Designing a minibinder for a bacterial CYTH domain-containing protein

The surface this binder covers, on a bacterial CYTH domain-containing protein, consists mainly of a loop and neighboring helices, where aromatic side chains lie among charged ones, many of them positive. The binder is a 90-residue minibinder that meets this surface with helices and loops of its own.

Target sequence: MSTNLEIEYKSLLSLAEYDQLKKLFTHVTPVRQTNHYLDSKDFKLRKKKLALRIRTFDKSAEMTLKVPQEVGNIEYNIDLSLEEAQQLLGERNIVCGETDLSEICELLTARDINLEEITLIGSLTTIRYEQHLPIGLAALDKNDYLGHTDYELELEVDDSKQGKKDFFDFLDKNRVEYRFSKSKVVRFLDCLRHLRK

Starting binder sequence: GKYRLAEREPTEEEAAEYEAIKKELSKFLWGISAGELLEGLADRFRRKRLDSEAAARAAMRRFLDEFEDITDELKDQIVDFFAQFIEEDQ

Computed backbone of the complex, before any changes:
């Protein structure tokens, strides 16, 4: 299990702004990734502002638990094979063994999460163009989930104050209007909750 | 448009009011922190130009209306708080 602090700034984009920014990524090969979100049926992880996912790629996968901090999020990451991810996603609930999964299970149990309640809630697929810029790691995303499509720009930074200035300067330089972006999991769950009404 | 949120430092009273709003807002939020929401609102409207103080207030209310779990009373309180920072550009 690896651990890191993620500090990022995000903005939703119009389709036109997405197409415009994509011109800065013409040398980048896009990656298709799918976030498979895990929570209880009554969203106990979301209520505690936790996010648990298995992310799959063409030939690999990872499990991530995101824990909010005053600045950024701590990410607890476990590398998975695609076979391991498919097996976990096919199970009724999370099965913790003597593997790296036991550490994520301990973090959840310490936060009063009943692991028997944690199941696959749904999935969000992203086409991501990602590159290192002088100001940080930029990701240009097209997201598809629950019949909806949205677009966003993310910038992962080393310093919250300088990174924020750099992010807004980048938007201004490219004539993108800042639009507050909830996290992908929050947008997904808001949409799911609305559909169940 | 000539009106936006100023980037000025809050007074001690304004800072205390902000913290009280943050604490109250936290009771209603589902999956996002109160600080994150309030800073996102401030960031948006420090950079957006509106035609009047009334237009700025209405725009901030529309931003908050996307958050279904926040009461109308608290949304109005948040708009009233930030309205103290609305300034006309010269």
């Amino acid at each position: 299990m690896s651990t890191n602090l993620e500090i990022e700034y995000k903005s939703l984009l119009s389709l036109a702004e997405y197409d415009q920014l994509k011109k800065l990524f013409t040398h980048v090969t896009p990656v298709r990734q799918t976030n498979h979100y895990l929570d209880s049926k009554d969203f106990k992880l979301r209520k505690k502002k936790l996010a648990l996912r298995i992310r799959t790629f063409d030939k690999s996968a990872e499990m991530t638990l995101k824990v909010p901090q005053e600045v950024g999020n701590i990410e607890y990451n476990i590398d998975l094979s695609l076979e391991e991810a498919q097996q976990l996603l096919g199970e009724r609930n999370i099965v913790c063994g003597e593997t790296d999964l036991s550490e994520i299970c301990e973090l959840l149990t310490a936060r009063d999460i009943n692991l028997e309640e944690i199941t696959l809630i749904g999935s969000l697929t992203t086409i991501r163009y990602e590159q290192h810029l002088p100001i940080g790691l930029a990701a240009l995303d097209k997201n598809d989930y629950l019949g909806h499509t949205d677009y966003e720009l993310e910038l992962e930074v080393d310093d919250s104050k300088q990174g924020k200035k750099d992010f807004f300067d980048f938007l201004d330089k490219n004539r993108v209007e800042y639009r507050f972006s909830k996290s992908k999991v929050v947008r997904f769950l808001d949409c799911l909750r609305h559909l169940r009404k | 448009g000539k009106y936006r949120l100023a980037e000025r430092e809050p007074t001690e009273e304004e800072a205390a009011e902000y913290e009280a709003i943050k604490k109250e807002l936290s009771k209603f939020l589902w999956g996002i922190s109160a600080g994150e929401l309030l800073e996102g609102l401030a960031d948006r409207f420090r950079r957006k130009r509106l035609d009047s103080e009334a237009a700025a207030r209405a725009a901030m209310r529309r931003f908050l209306d996307e958050f279904e779990d926040i009461t109308d009373e608290l949304k109005d309180q948040i708009v009233d708080f930030f309205a103290q920072f609305i300034e006309e550009d010269q």

The structures and effects on binding described here are computed estimates, presumably reasonable, and none has been measured. Every substitution is made in the binder, and each variant is compared with the parent sequence, meaning the best design up to that point.

1. Glutamine goes in place of loop residue Ser33, and phenylalanine in place of Leu37 in helix 2. The original residues only graze target Lys49 and Phe180, respectively. Is this pair affinity-enhancing, affinity-reducing or affinity-neutral? Prediction: Strongly affinity-reducing, so the parent sequence stays. No reliable bound arrangement emerges, leaving no new contacts to interpret and no way to divide the blame.

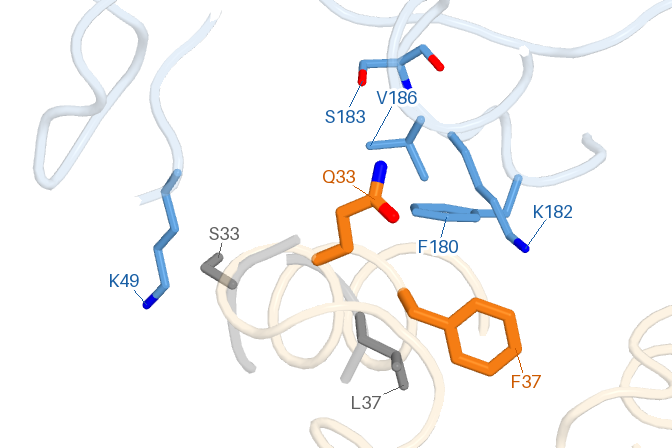
Glutamine in place of Ser33 and phenylalanine in place of Leu37, with old side chains gray, new ones orange, and target Lys49, Phe180, Lys182, Ser183 and Val186 blue. In every panel, a dashed line is a polar contact in that particular model; the text goes by what most predictions agree on, which may be fewer bonds.

2. Lysine goes in place of Glu36, which lies in helix 2 against target Phe180, and glutamate in place of loop residue Lys48, which forms a salt bridge with target Glu177. Is this variant a poorer binder than the parent sequence? Prediction: Yes, a much poorer binder, and it is dropped. Its position on the target becomes uncertain. Glutamate at 48 may repel target Glu177, although neither charge reversal is tested alone.

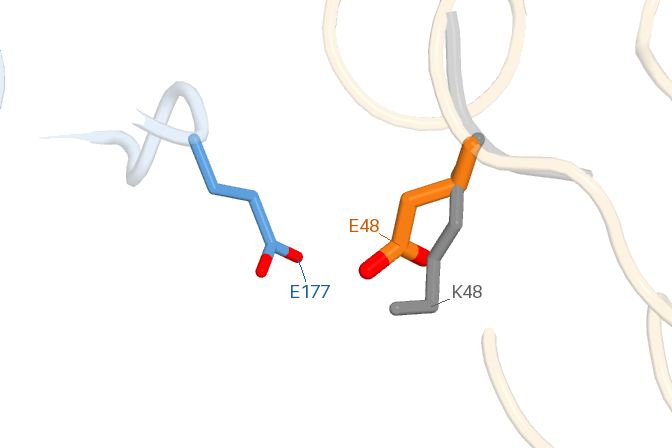
Glutamate in place of Lys48 near target Glu177, with the variant overlaid on the parent's pose.

3. Valine goes in place of Asp43, a helix 2 residue that pairs with target Lys164 and rests against target Phe168 and Tyr178. What is the call: keep, cut or indifferent? Prediction: Cut; modelled binding worsens. Valine retains only the contact with Phe168. An uncharged side chain cannot form the salt bridge, and that loss probably matters, even though binder Arg46 no longer sits near the like charge of target Lys164.

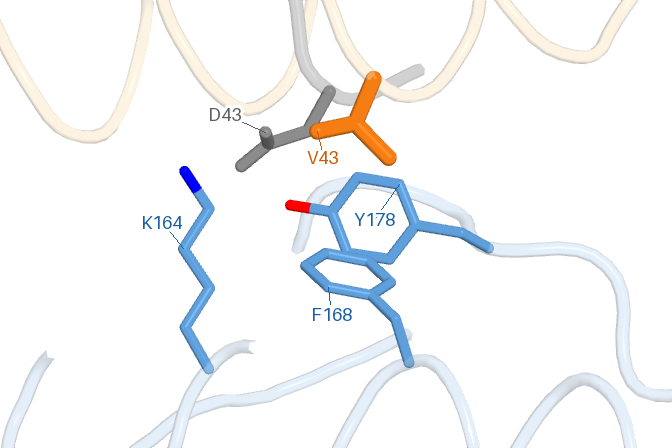
Valine in place of Asp43, with target Lys164, Phe168 and Tyr178.

4. Lysine goes in place of Arg47, which leans on target Phe168 from helix 2, and aspartate in place of loop residue Glu68, which brushes target His194. What is the binding verdict? Prediction: Unfavorable, with much weaker binding expected, so neither is kept. The variant cannot be placed reliably on the target. Both substitutions preserve charge, which suggests that side-chain length or shape matters at one or both positions.

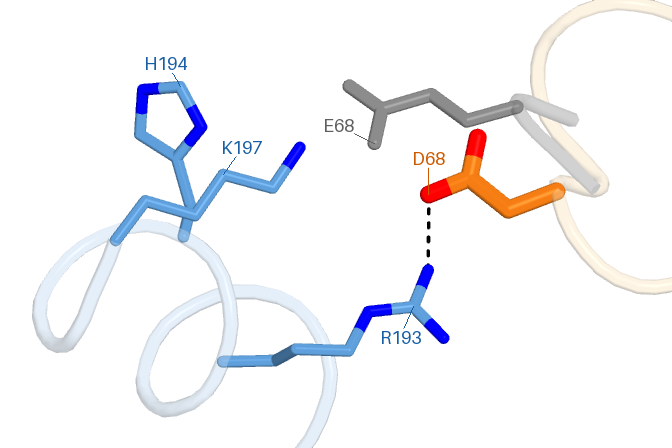
Aspartate in place of Glu68, with target Arg193, His194 and Lys197.

5. Arginine goes in place of Gly31 and leucine in place of Phe67, both in loops. The glycine lightly contacts target Arg46, Lys49 and Val186, while the phenylalanine lies against target Phe180 and Lys182. Does this enhance affinity, reduce it or leave it unchanged? Prediction: It reduces affinity sharply, and the parent sequence stays. No dependable complex emerges. Added positive charge beside target Arg46 and Lys49 could be responsible, as could the missing aromatic ring.

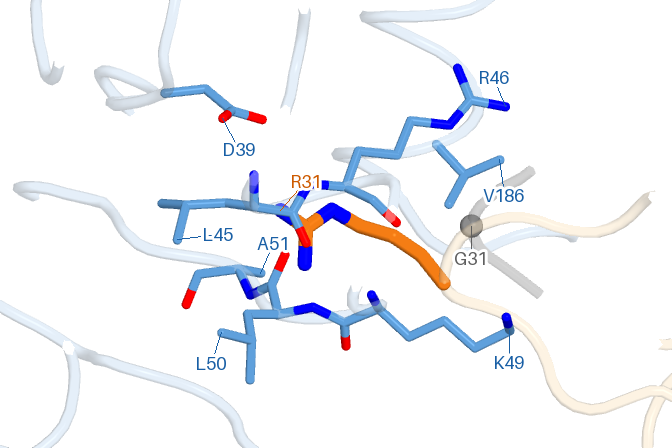
Arginine in place of Gly31, overlaid on the parent's pose, with target residues including Arg46, Lys49 and Val186.

6. Valine goes in place of Gly40, where helix 2 just reaches target Tyr178 and Phe180. Does this variant bind more poorly than the parent sequence? Prediction: Yes, far more poorly, and it is discarded. Its bound position is unresolved. Glycine probably lets the helix approach the target's aromatic residues closely, leaving too little room for a branched side chain.

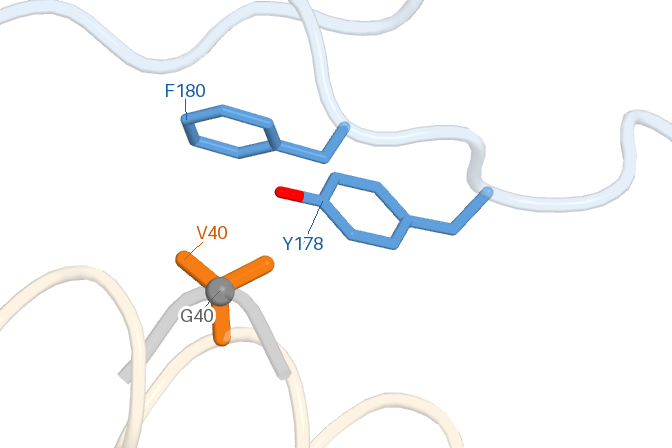
Valine in place of Gly40, with target Tyr178 and Phe180.

7. Valine goes in place of Gly31 and serine in place of Glu68. These loop residues make only glancing contacts, the first with target Arg46, Lys49 and Val186, the second with target His194. Keep, cut or indifferent? Prediction: Cut; computed binding worsens greatly. There is no trustworthy arrangement to inspect. Valine's branching may crowd or strain the loop, or losing the glutamate may be costly.

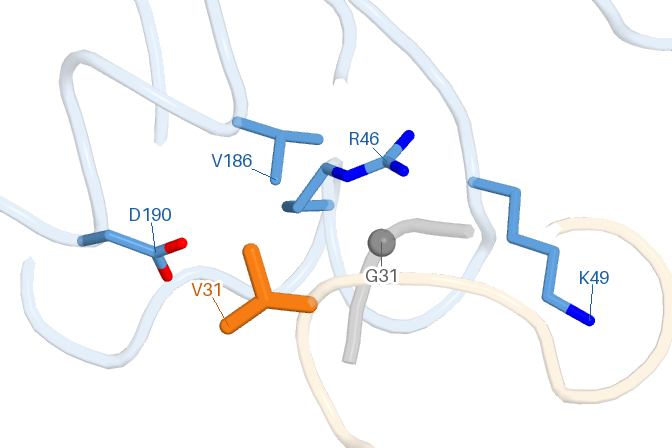
Valine in place of Gly31, with target Arg46, Lys49, Val186 and Asp190.

8. Proline goes in place of Ser33, which skims target Lys49, and glutamate in place of Asp69, which forms a salt bridge with target Arg193. What is the verdict on these loop substitutions? Prediction: Favorable, with stronger binding expected, and this becomes the parent sequence. Glu69 pairs with target Lys182 instead, despite lying near the negative target Asp190, and binder Leu37 settles against target Phe180. Pro33 has no lasting target contact but may stiffen its loop. Either substitution could supply the gain.

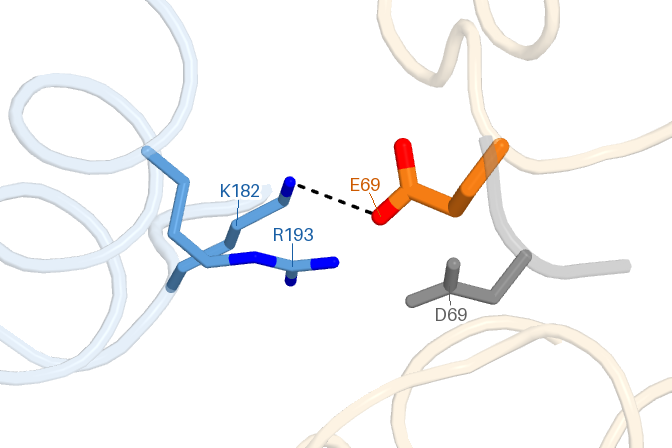
Glutamate in place of Asp69, with target Lys182 and Arg193.

9. Methionine goes in place of Leu37, the helix 2 residue now resting on target Phe180. Is it affinity-enhancing, affinity-reducing or affinity-neutral? Prediction: Affinity-reducing, so leucine stays. Methionine only grazes Phe180, and the salt bridge from binder Glu69 to target Lys182 disappears. Leucine's compact, branched shape may fit here better than a longer, flexible chain.

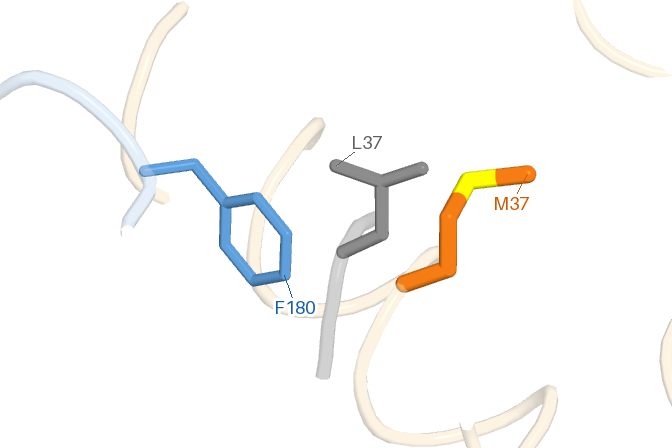
Methionine in place of Leu37, beside target Phe180.

10. In helix 2, phenylalanine goes in place of Leu37 and glutamate in place of Arg47. The leucine contacts target Phe180, while the arginine lies on target Phe168 and now forms salt bridges with target Asp169 and Asp172. Is this a poorer binder than the parent sequence? Prediction: Yes, a far poorer one, and it is set aside. No convincing bound position is found. Repulsion between glutamate and those aspartates is plausible, though the phenylalanine may contribute.

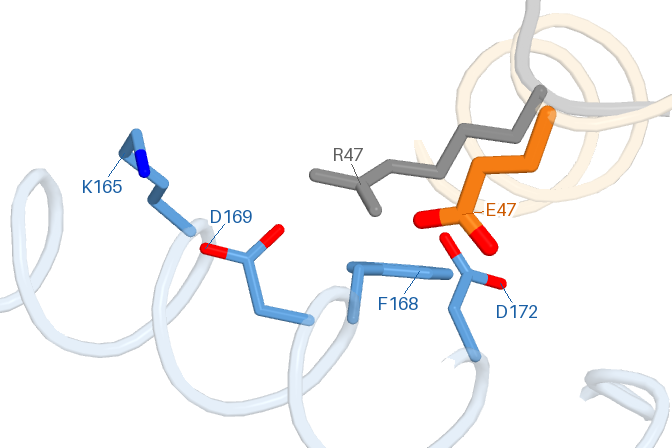
Glutamate in place of Arg47, overlaid on the parent's pose, with target Lys165, Phe168, Asp169 and Asp172.

11. Glutamate goes in place of loop residue Ile32, which touches target Phe180 and Lys182, and glutamine in place of Arg44 in helix 2. The arginine lies along target Glu177 and Tyr178, with a salt bridge to the former and a hydrogen bond to the latter's backbone. Keep, cut or indifferent? Prediction: Keep; modelled binding improves, and both enter the parent sequence. Glu32 fits against target Lys182, Ser183 and Val186 and hydrogen-bonds to the backbone and side chain of Ser183, while Gln44 simply rests on Tyr178. Binder Trp30 gains contact with target Val186 and a backbone hydrogen bond to target Arg46, and binder Glu66 pairs with target Arg179. The new polar contacts may outweigh those lost, but neither substitution is isolated.

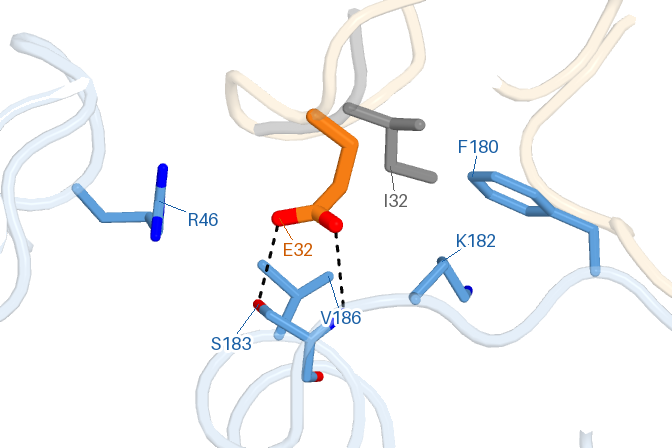
Glutamate in place of Ile32, with target Arg46, Phe180, Lys182, Ser183 and Val186.

12. Leucine goes in place of Phe28, a helix 1 residue with no persistent target contact, and phenylalanine in place of Leu37, which sits against target Phe180. What is the binding verdict? Prediction: Unfavorable, with weaker binding expected, so the parent sequence stands. Leu28 also lacks a stable contact, and Phe37 still meets Phe180. The contacts do not explain the decline.

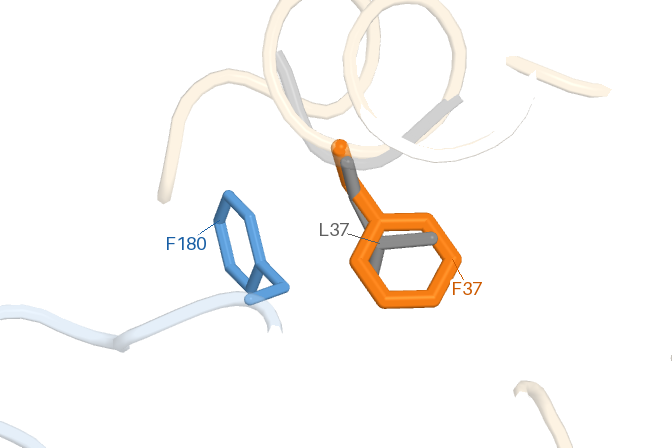
Phenylalanine in place of Leu37, beside target Phe180.

13. Phenylalanine again goes in place of Leu37, next to target Phe180, now with glutamate in place of Asp72, a helix 4 residue without a regular target partner. Is affinity enhanced, reduced or unchanged? Prediction: Reduced, and neither is kept. Phe37 contacts Phe180, Glu72 finds no partner, and binder Gln44 gains a hydrogen bond to the backbone of target Tyr178. None of this explains the loss, though the recurrence of Phe37 in lower-ranked variants suggests the ring fits poorly.

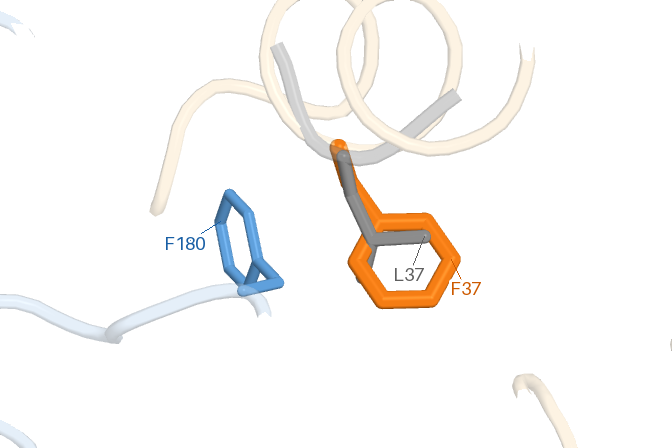
Target Phe180, with phenylalanine in place of binder Leu37.

14. Tyrosine goes in place of Glu39, which forms a salt bridge from helix 2 to target Lys164. Is this variant a poorer binder than the parent sequence? Prediction: No, a roughly equivalent binder, and the parent sequence is retained. Tyr39 lies against target Lys164 and Phe168. Binder Pro33, Glu36 and Gln44 gain contacts with target Phe180, Tyr9 and Glu177, respectively, while binder Trp30 loses target Phe43, Val186 and Leu189. The gains and losses appear to cancel.

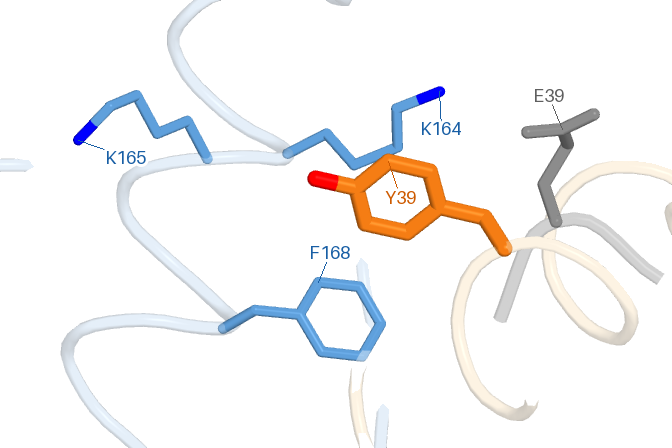
Tyrosine in place of Glu39, with target Lys164, Lys165 and Phe168.

15. Histidine goes in place of Asp43 and proline in place of Arg47. Both original residues touch target Phe168 from helix 2, the aspartate also pairing with target Lys164 and the arginine with target Asp169 and Asp172. Keep, cut or indifferent? Prediction: Cut; computed binding worsens sharply. His43 touches target Phe168 and Tyr178 without a salt bridge, and Pro47 holds no contact. Binder Leu37, Phe63 and Glu66 lose target Phe180, Tyr178 and Arg179, respectively. Lost charge pairing and distortion of the helix by proline are both plausible causes.

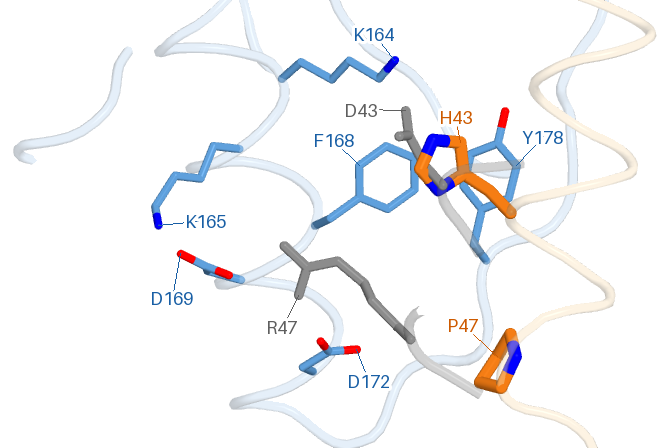
Histidine in place of Asp43 and proline in place of Arg47, with target residues including Lys164, Phe168, Asp169, Asp172 and Tyr178.

16. Alanine goes in place of Gly31, a loop residue that now brushes target Arg46 and Lys49. What is the binding verdict? Prediction: Favorable, with stronger binding expected, and alanine joins the parent sequence. Ala31 nestles against target Arg46 and Val186, and its backbone hydrogen-bonds to that arginine. Binder Gln44 and Glu66 gain backbone-mediated hydrogen bonds with target Phe180 and Lys182, although some contacts lapse, including binder Leu37 with target Phe180. A methyl group probably fills a small space that may not accommodate valine or arginine.

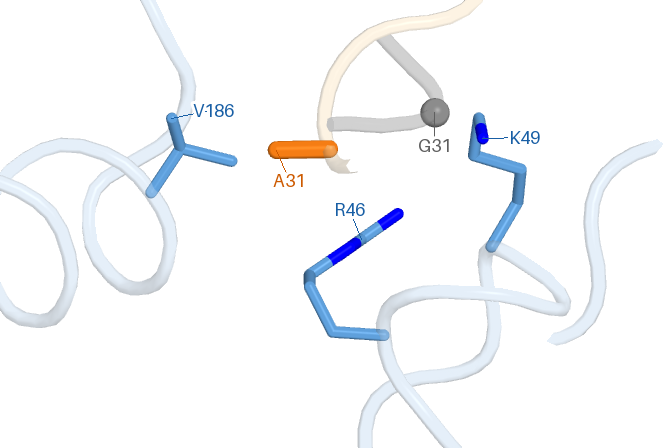
Alanine in place of Gly31, with target Arg46, Lys49 and Val186.

17. In helix 2, methionine goes in place of Glu36 and tryptophan in place of Gln44. The glutamate now only skims target Phe180, while the glutamine rests on target Tyr178 and hydrogen-bonds to the backbone of Phe180. Is this pair affinity-enhancing, affinity-reducing or affinity-neutral? Prediction: Strongly affinity-reducing, and it is dropped. Met36 reaches target Tyr9, and Trp44 keeps Tyr178 but lacks the hydrogen bond. Binder Asp43 loses target Tyr178 and binder Glu68 its salt bridge to target Lys197, though binder Glu69 pairs with target Lys182. The bulky indole may displace its neighbors, but methionine could share responsibility.

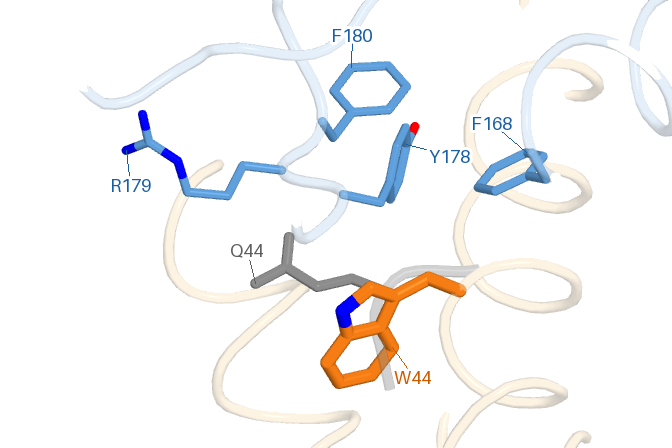
Tryptophan in place of Gln44, with target Phe168, Tyr178, Arg179 and Phe180.

18. Methionine goes in place of both loop residue Trp30 and helix 3 residue Phe63. The tryptophan lies against target Phe43, Arg46, Leu189 and Arg193, and the phenylalanine against target Phe180. Is this a poorer binder than the parent sequence? Prediction: Yes, a poorer binder, and neither is kept. Met63 preserves the Phe180 contact, but Met30 reaches only target Arg46 and Lys47, and binder Ala31 loses its hydrogen bond. New contacts from binder Leu37 to target Phe180 and binder Glu68 to target His194 apparently do not compensate. Losing the broad indole surface is a likely cause, though it is not tested alone.

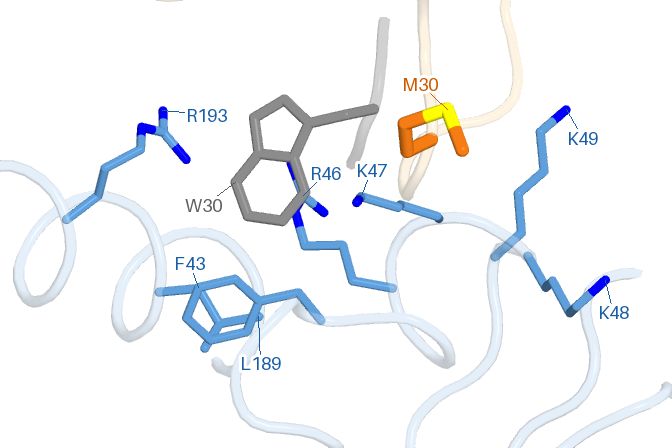
Methionine in place of Trp30, with target residues including Phe43, Arg46, Lys47, Leu189 and Arg193.

The best design overall is variant 16, which has a confidently modelled interface and is predicted to bind far better than the starting design. It carries alanine in place of Gly31, glutamate in place of Ile32, proline in place of Ser33, glutamine in place of Arg44 and glutamate in place of Asp69.

Final binder sequence: GKYRLAEREPTEEEAAEYEAIKKELSKFLWAEPAGELLEGLADQFRRKRLDSEAAARAAMRRFLDEFEEITDELKDQIVDFFAQFIEEDQ

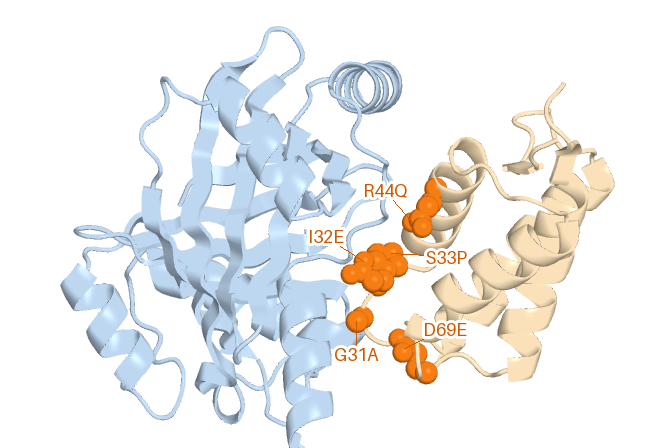
The whole final complex, with the target pale blue, the binder pale orange and side chains that differ from the start as orange spheres.

Against this target, the predictions favor a binder loop with a broad aromatic at position 30, spanning target Phe43, Arg46, Leu189 and Arg193, followed by a small alanine at 31 and a glutamate at 32 that can hydrogen-bond to target Ser183. Only alanine's benefit is shown in isolation, since Glu32 arrives with Gln44, and Pro33 with Glu69.

Along binder helix 2, they favor leucine at 37, glycine at 40, aspartate at 43 facing target Lys164, glutamine at 44 beside target Tyr178 and arginine at 47 against target Phe168. Position 39 accepts either glutamate or tyrosine. Binder Phe63 and Phe67 cover target Phe180 and Lys182, while binder Lys48 and Glu68 pair with target Glu177 and Lys197.

The predictions argue most directly against valine at binder position 40 or 43 and methionine at 37. With less certainty, because the evidence comes from paired substitutions, they also disfavor side chains larger than alanine at 31, bulky rings at 37 or 44, proline within helix 2, and negative charge at 47 or 48, where the target presents acidic residues of its own.